Q: What is the target, and where does the binder sit?

A: It is GrlR from Brevundimonas, a negative regulator of type III secretion. The binder, a nanobody, sits against a surface made mostly of strands, with a short loop at one edge. The structures are computed rather than measured, so every effect on binding is a prediction.

Q: Here is the target: MDDGLYRIGFRTRLGTGYGVVVLQNGRIAGGDSSSFYTGSYTVQGARFTATLQLDRHTIVPVLRSVFGVERARIELQGDILGHEAIISGSSPDAPDVSFQAVLSRLA

And the starting nanobody: QLQLVESGGGLVQAGGSLRLSCTASGSSFVMGWFRQGPGKEREFVAVIIWLSGGAYYVDSVKGRFTISRDNAKNTLYLQMNSLKSEDTAVYYCAATNGFRALDFAYWGKGTRVTVSS

Numbering runs sequentially along each chain, with no antibody scheme. Binder V30, in CDR1, grazes target I86, and binder F99, in CDR3, hydrogen-bonds through its backbone to target S88. Is the V30->F, F99->Y variant likely to gain or lose affinity?

A: It is predicted to lose a great deal against the parent, meaning the best design so far, which stays. No reliable bound arrangement emerges. Extra bulk may crowd the interface, but neither substitution can be singled out.

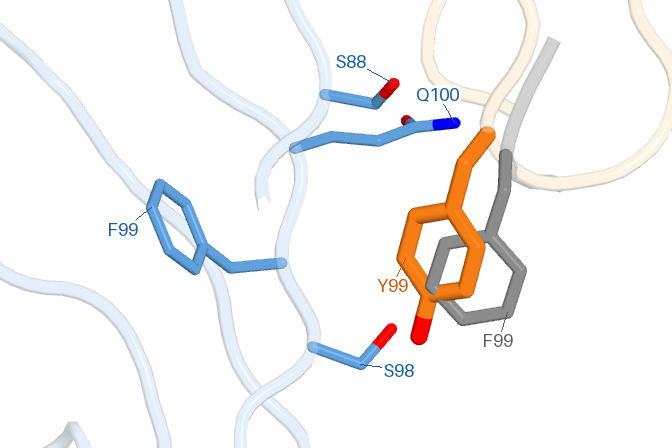
Binder F99->Y near target S88, F99 and Q100, with the old side chain gray, the new one orange and target residues blue. Throughout, dashed lines are the polar contacts of just the one model drawn; the text counts only contacts that most of the models share.

Q: In CDR3, G98 brushes target Q100 and L102 rests on target D79. G98->A with L102->V: keep or toss?

A: Toss; predicted binding worsens. The variant's placement is uncertain. Alanine may restrict the loop, or the shorter valine may fit less well.

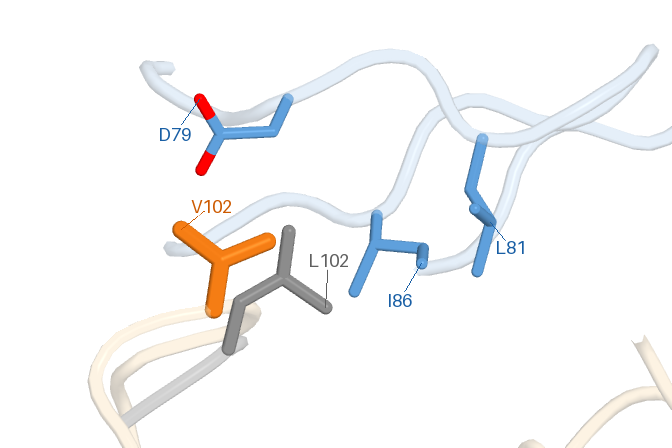
Binder L102->V beside target D79, L81 and I86.

Q: Binder Y56, at the end of CDR2, lies against target L81, G82 and E84, hydrogen-bonding to E84 and the L81 backbone. Binder R100 just reaches target Q100. Is binding up, down or flat after Y56->N and R100->S?

A: Far down in the prediction, with no dependable new contacts. Asparagine probably cannot replace the ring's reach and packing, though R100->S may contribute.

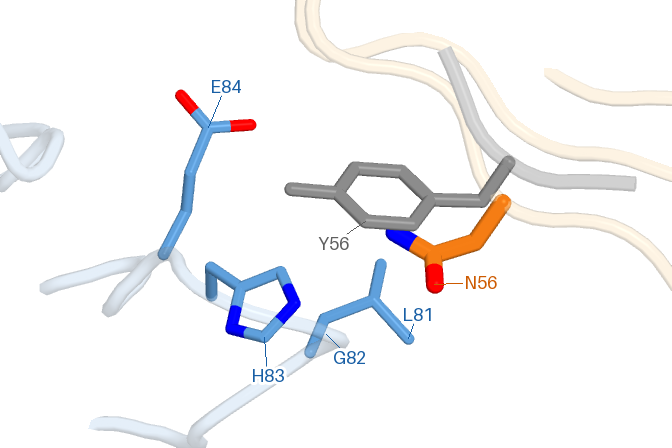
Binder Y56->N beside target L81, G82, H83 and E84.

Q: Is Y56->E alone, replacing that same tyrosine, likely to gain or lose affinity?

A: A loss is expected, and the model cannot place the variant confidently. Glutamate removes the ring and would bring negative charge near target E84, and either could hurt.

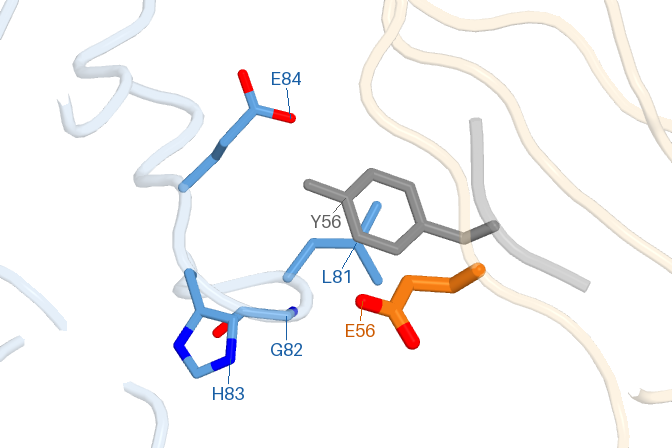
Binder Y56->E beside target L81, G82, H83 and E84.

Q: G54, in CDR2, lightly touches target E84. Keep or toss G54->Y?

A: Toss; computed binding worsens sharply. There is no trustworthy complex to inspect, but this loop may need glycine's flexibility or lack room for a ring.

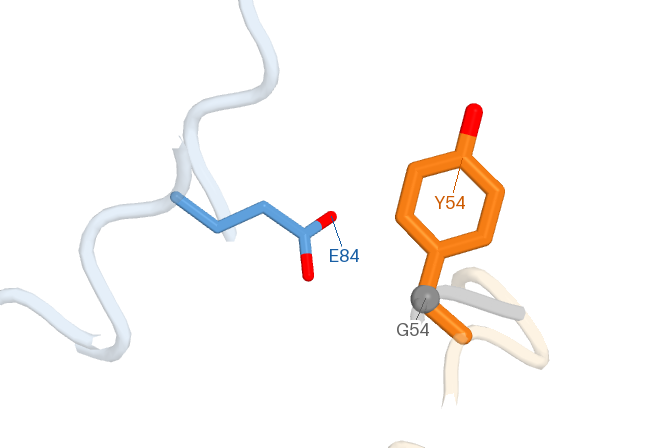
Binder G54->Y near target E84.

Q: Binder S52 hydrogen-bonds to target E84, which binder G54 skims. Up, down or flat after S52->Y with G54->L?

A: Steeply down, by prediction, and the binding geometry is unresolved. Losing the serine's hydrogen bond and crowding the loop are both plausible causes.

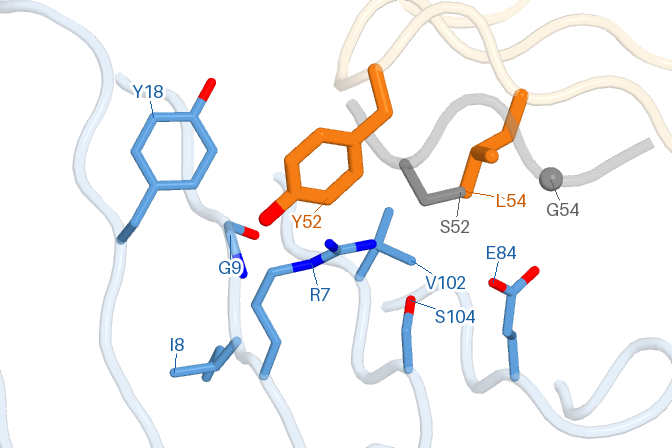
Binder S52->Y and G54->L among target R7, Y18, E84 and V102.

Q: F29, in CDR1, packs against target I86, Q100, A101 and V102. L51, in CDR2, covers target G9, F10 and V102. Should F29->A with L51->F gain or lose affinity?

A: The model expects a large loss and offers no firm placement. Alanine may leave a hollow where the ring sat, while phenylalanine may overfill leucine's space.

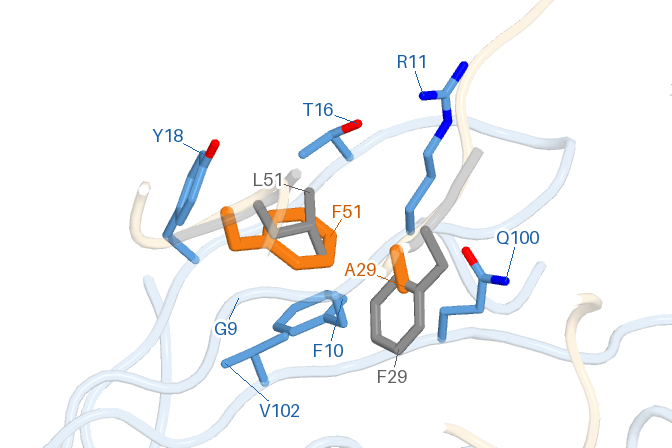
Binder L51->F and F29->A near target G9, F10, Q100 and V102.

Q: Binder S52 and Y56 both hydrogen-bond to target E84, and the tyrosine also holds target L81 and G82. S52->T with Y56->R: keep or toss?

A: Toss; predicted binding is much worse, so the starting design remains the parent. The new contacts are uncertain. Arginine could pair with a glutamate, but shape may matter more here than charge, and threonine's extra methyl may also interfere.

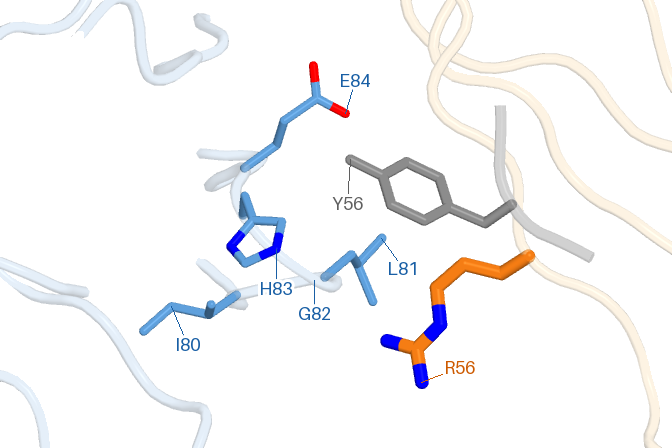
Binder Y56->R beside target L81, G82, H83 and E84.

Q: Binder S28 has no consistent target contact, and binder R100 only grazes target Q100. Up, down or flat after S28->G and R100->G?

A: Up in the prediction, and this variant becomes the parent. Binder G28 brushes target R11, and binder G100 brushes target S88. Binder L51 gains a backbone hydrogen bond to target R7 but leaves target V102. The glycines may let the loops settle more comfortably, though their shares cannot be separated.

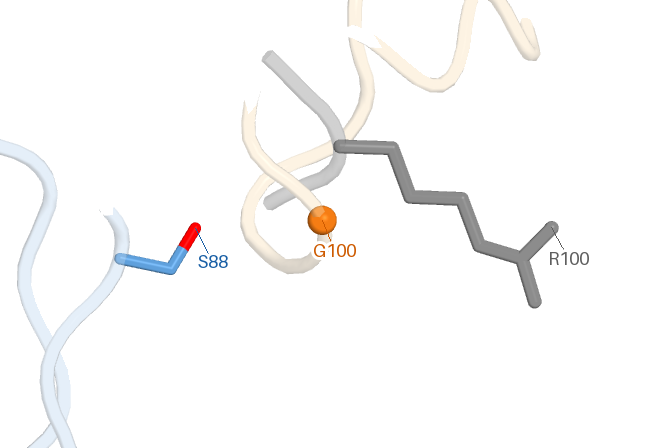
Binder R100->G near target S88.

Q: In this parent, I49 sits on target I86 and V102, while L51 meets target G9, F10 and T16 besides bonding to R7. Is I49->V with L51->H likely to gain or lose affinity?

A: It is predicted to lose heavily, with no convincing bound structure. Shortening one hydrophobic side chain and making the other polar probably weakens packing against the strands.

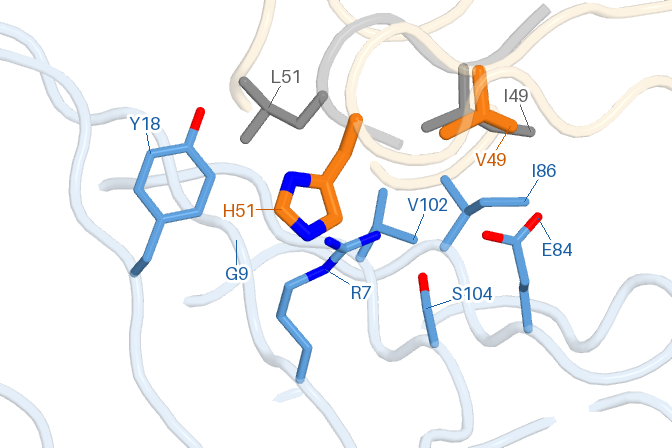
Binder L51->H and I49->V near target R7, G9, I86 and V102.

Q: Binder F29 now contacts target R11 as well as I86, Q100, A101 and V102. T96, in CDR3, skims target Q100. Keep or toss F29->I with T96->R?

A: Toss; modelled binding worsens. Binder R96 forms a salt bridge with target D79, and binder N97 gains a hydrogen bond to target Q100, but binder I29 gives up target R11 and A101. The lost ring coverage may outweigh the new polar contacts.

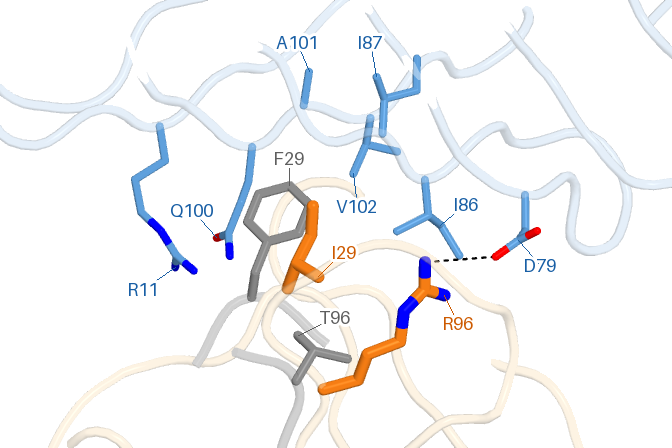
Binder F29->I and T96->R among target R11, D79, I86 and Q100.

Q: Binder F29 has that same broad footprint, and binder F99 now only brushes target S88 and S98. Up, down or flat after F29->L with F99->P?

A: Down, the model predicts. Binder L29 keeps target I86, Q100 and V102 but misses R11 and A101, as isoleucine does. Binder P99 lightly touches target Q77 and S88. The missing ring at 29 is a plausible cause, although proline could also be responsible.

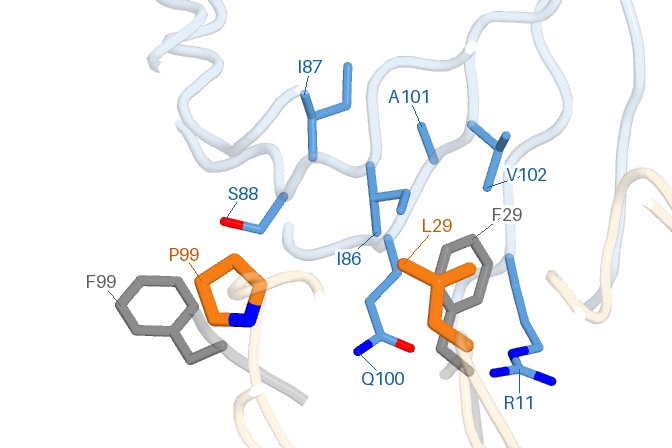
Binder F29->L and F99->P among target R11, I86, S88 and Q100.

Q: W50, in CDR2, grazes target R11 and T16, and binder F99 still skims target S88 and S98. Should W50->F with F99->P gain or lose affinity?

A: A gain is predicted, and both substitutions enter the parent. Binder F50 just reaches target R11. Backbone hydrogen bonds appear from binder P99 to target S88 and from binder S27 to target R11. Proline may steady CDR3, or the smaller ring at 50 may fit better. This also points toward F29->L as the previous variant's problem, without proving it.

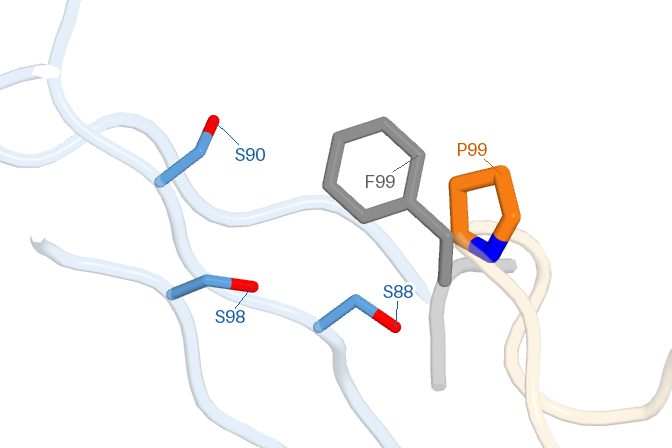
Binder F99->P beside target S88, S90 and S98.

Q: Binder Y56 retains its packing and hydrogen bonds around target L81, G82 and E84, while binder L102 has only a glancing contact with target D79. Y56->S with L102->Q: keep or toss?

A: Toss; predicted binding falls sharply, and the variant cannot be placed reliably. Serine keeps a hydroxyl but probably lacks the reach to use it as tyrosine does. The polar glutamine may add to the cost.

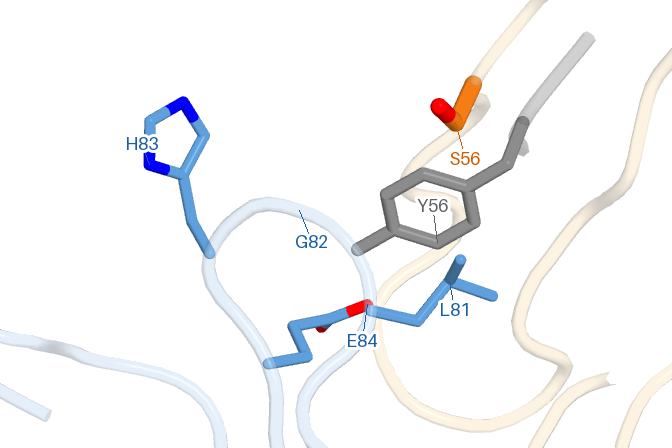
Binder Y56->S beside target L81, G82, H83 and E84.

Q: Binder G28 brushes target R11, and binder F29 spans target R11, I86, Q100, A101 and V102. Up, down or flat after G28->F with F29->W?

A: Far down, by prediction. Binder F28 finds no stable partner, and binder W29 packs only against target Q100. Binder S27 loses its bond to target R11, and binder I49 comes off target V102. The added bulk probably keeps CDR1 from seating well, so a larger ring need not mean more contact.

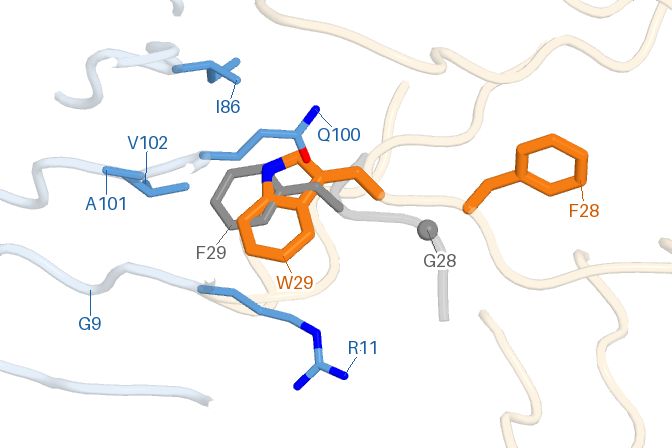
Binder F29->W and G28->F near target R11, I86, Q100 and V102.

Q: What about replacing that same F29 along with binder G98, which skims target S88 and Q100? Is F29->E with G98->F likely to gain or lose affinity?

A: A loss is expected. Binder E29 only grazes target R11, I86, Q100 and V102, and binder F98 hardly meets target Q100. Binder L51 shifts from target G9 toward A101 and V102, and the binder's S27 bond disappears. A carboxylate probably suits this partly hydrophobic patch poorly, though losing the glycine could matter too.

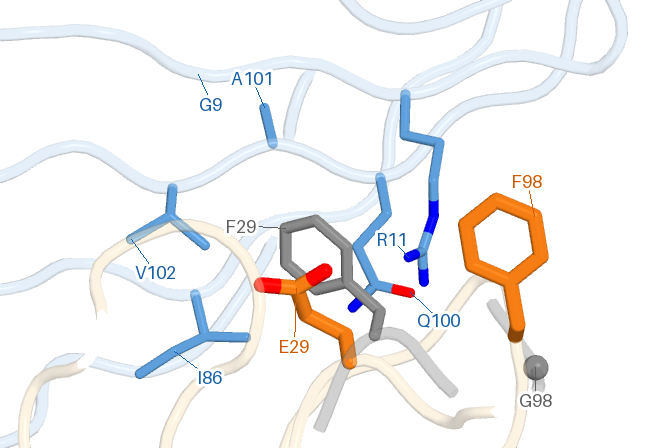
Binder F29->E and G98->F near target R11, I86, Q100 and V102.

Q: Binder A101, in CDR3, rests on target I86. Keep or toss A101->R?

A: Keep; predicted binding improves, making this variant the parent. Binder R101 lies near target R47, a like-charge pairing that does not explain the gain. Elsewhere, binder V30, I49 and L51 gain packing against target I86, E84 and Q100, respectively. Binder F29 leaves target R11 and I86, and binder S27 loses its bond to target R11. The benefit may come from a wider resettling of the interface.

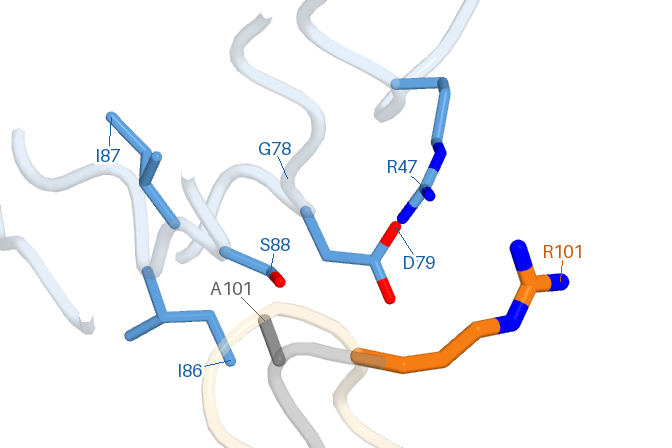
Binder A101->R near target R47, D79 and I86.

Q: Which design comes out best overall?

A: The one carrying S28->G, W50->F, F99->P, R100->G and A101->R: QLQLVESGGGLVQAGGSLRLSCTASGSGFVMGWFRQGPGKEREFVAVIIFLSGGAYYVDSVKGRFTISRDNAKNTLYLQMNSLKSEDTAVYYCAATNGPGRLDFAYWGKGTRVTVSS

Its predicted binding is far better than the starting design's, with moderate confidence in the modelled interface.

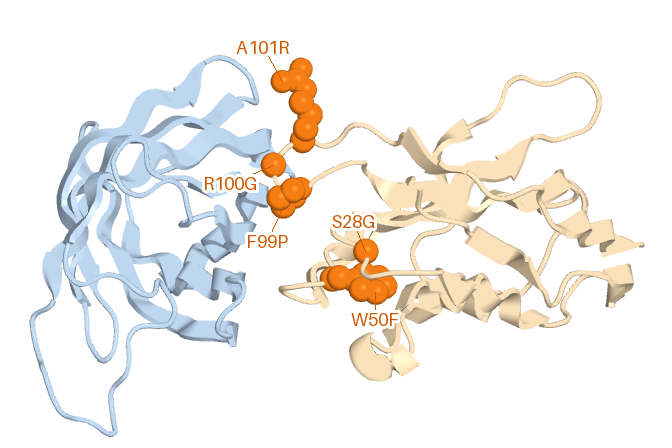
The whole final complex, with the target pale blue, the binder pale orange and side chains that differ from the start as orange spheres.

Q: What does this target want from a binder?

A: The predictions favor hydrophobic side chains across its strands. In the final model, binder V30, I49 and L102 gather around target I86, while binder L51 covers target F10, Q100, A101 and V102. Phenylalanine looks preferable at binder 29, although it ends up packing only against target Q100 and every replacement comes with a second substitution.

At the edge, they favor the binder's small S52 and aromatic Y56, both hydrogen-bonding to target E84, with the tyrosine also bonding to the target L81 backbone. CDR3 contributes largely through its main chain: P99 bonds to target I87, G100 to target R47 and D79, and L102 to target D79. Proline, glycine and arginine at binder 99 to 101 appear to suit that arrangement.

The predictions argue against replacing binder Y56 or putting bulk at binder G54. Less directly, paired substitutions warn against oversized rings in CDR1 and against polar or smaller side chains at the hydrophobic contacts.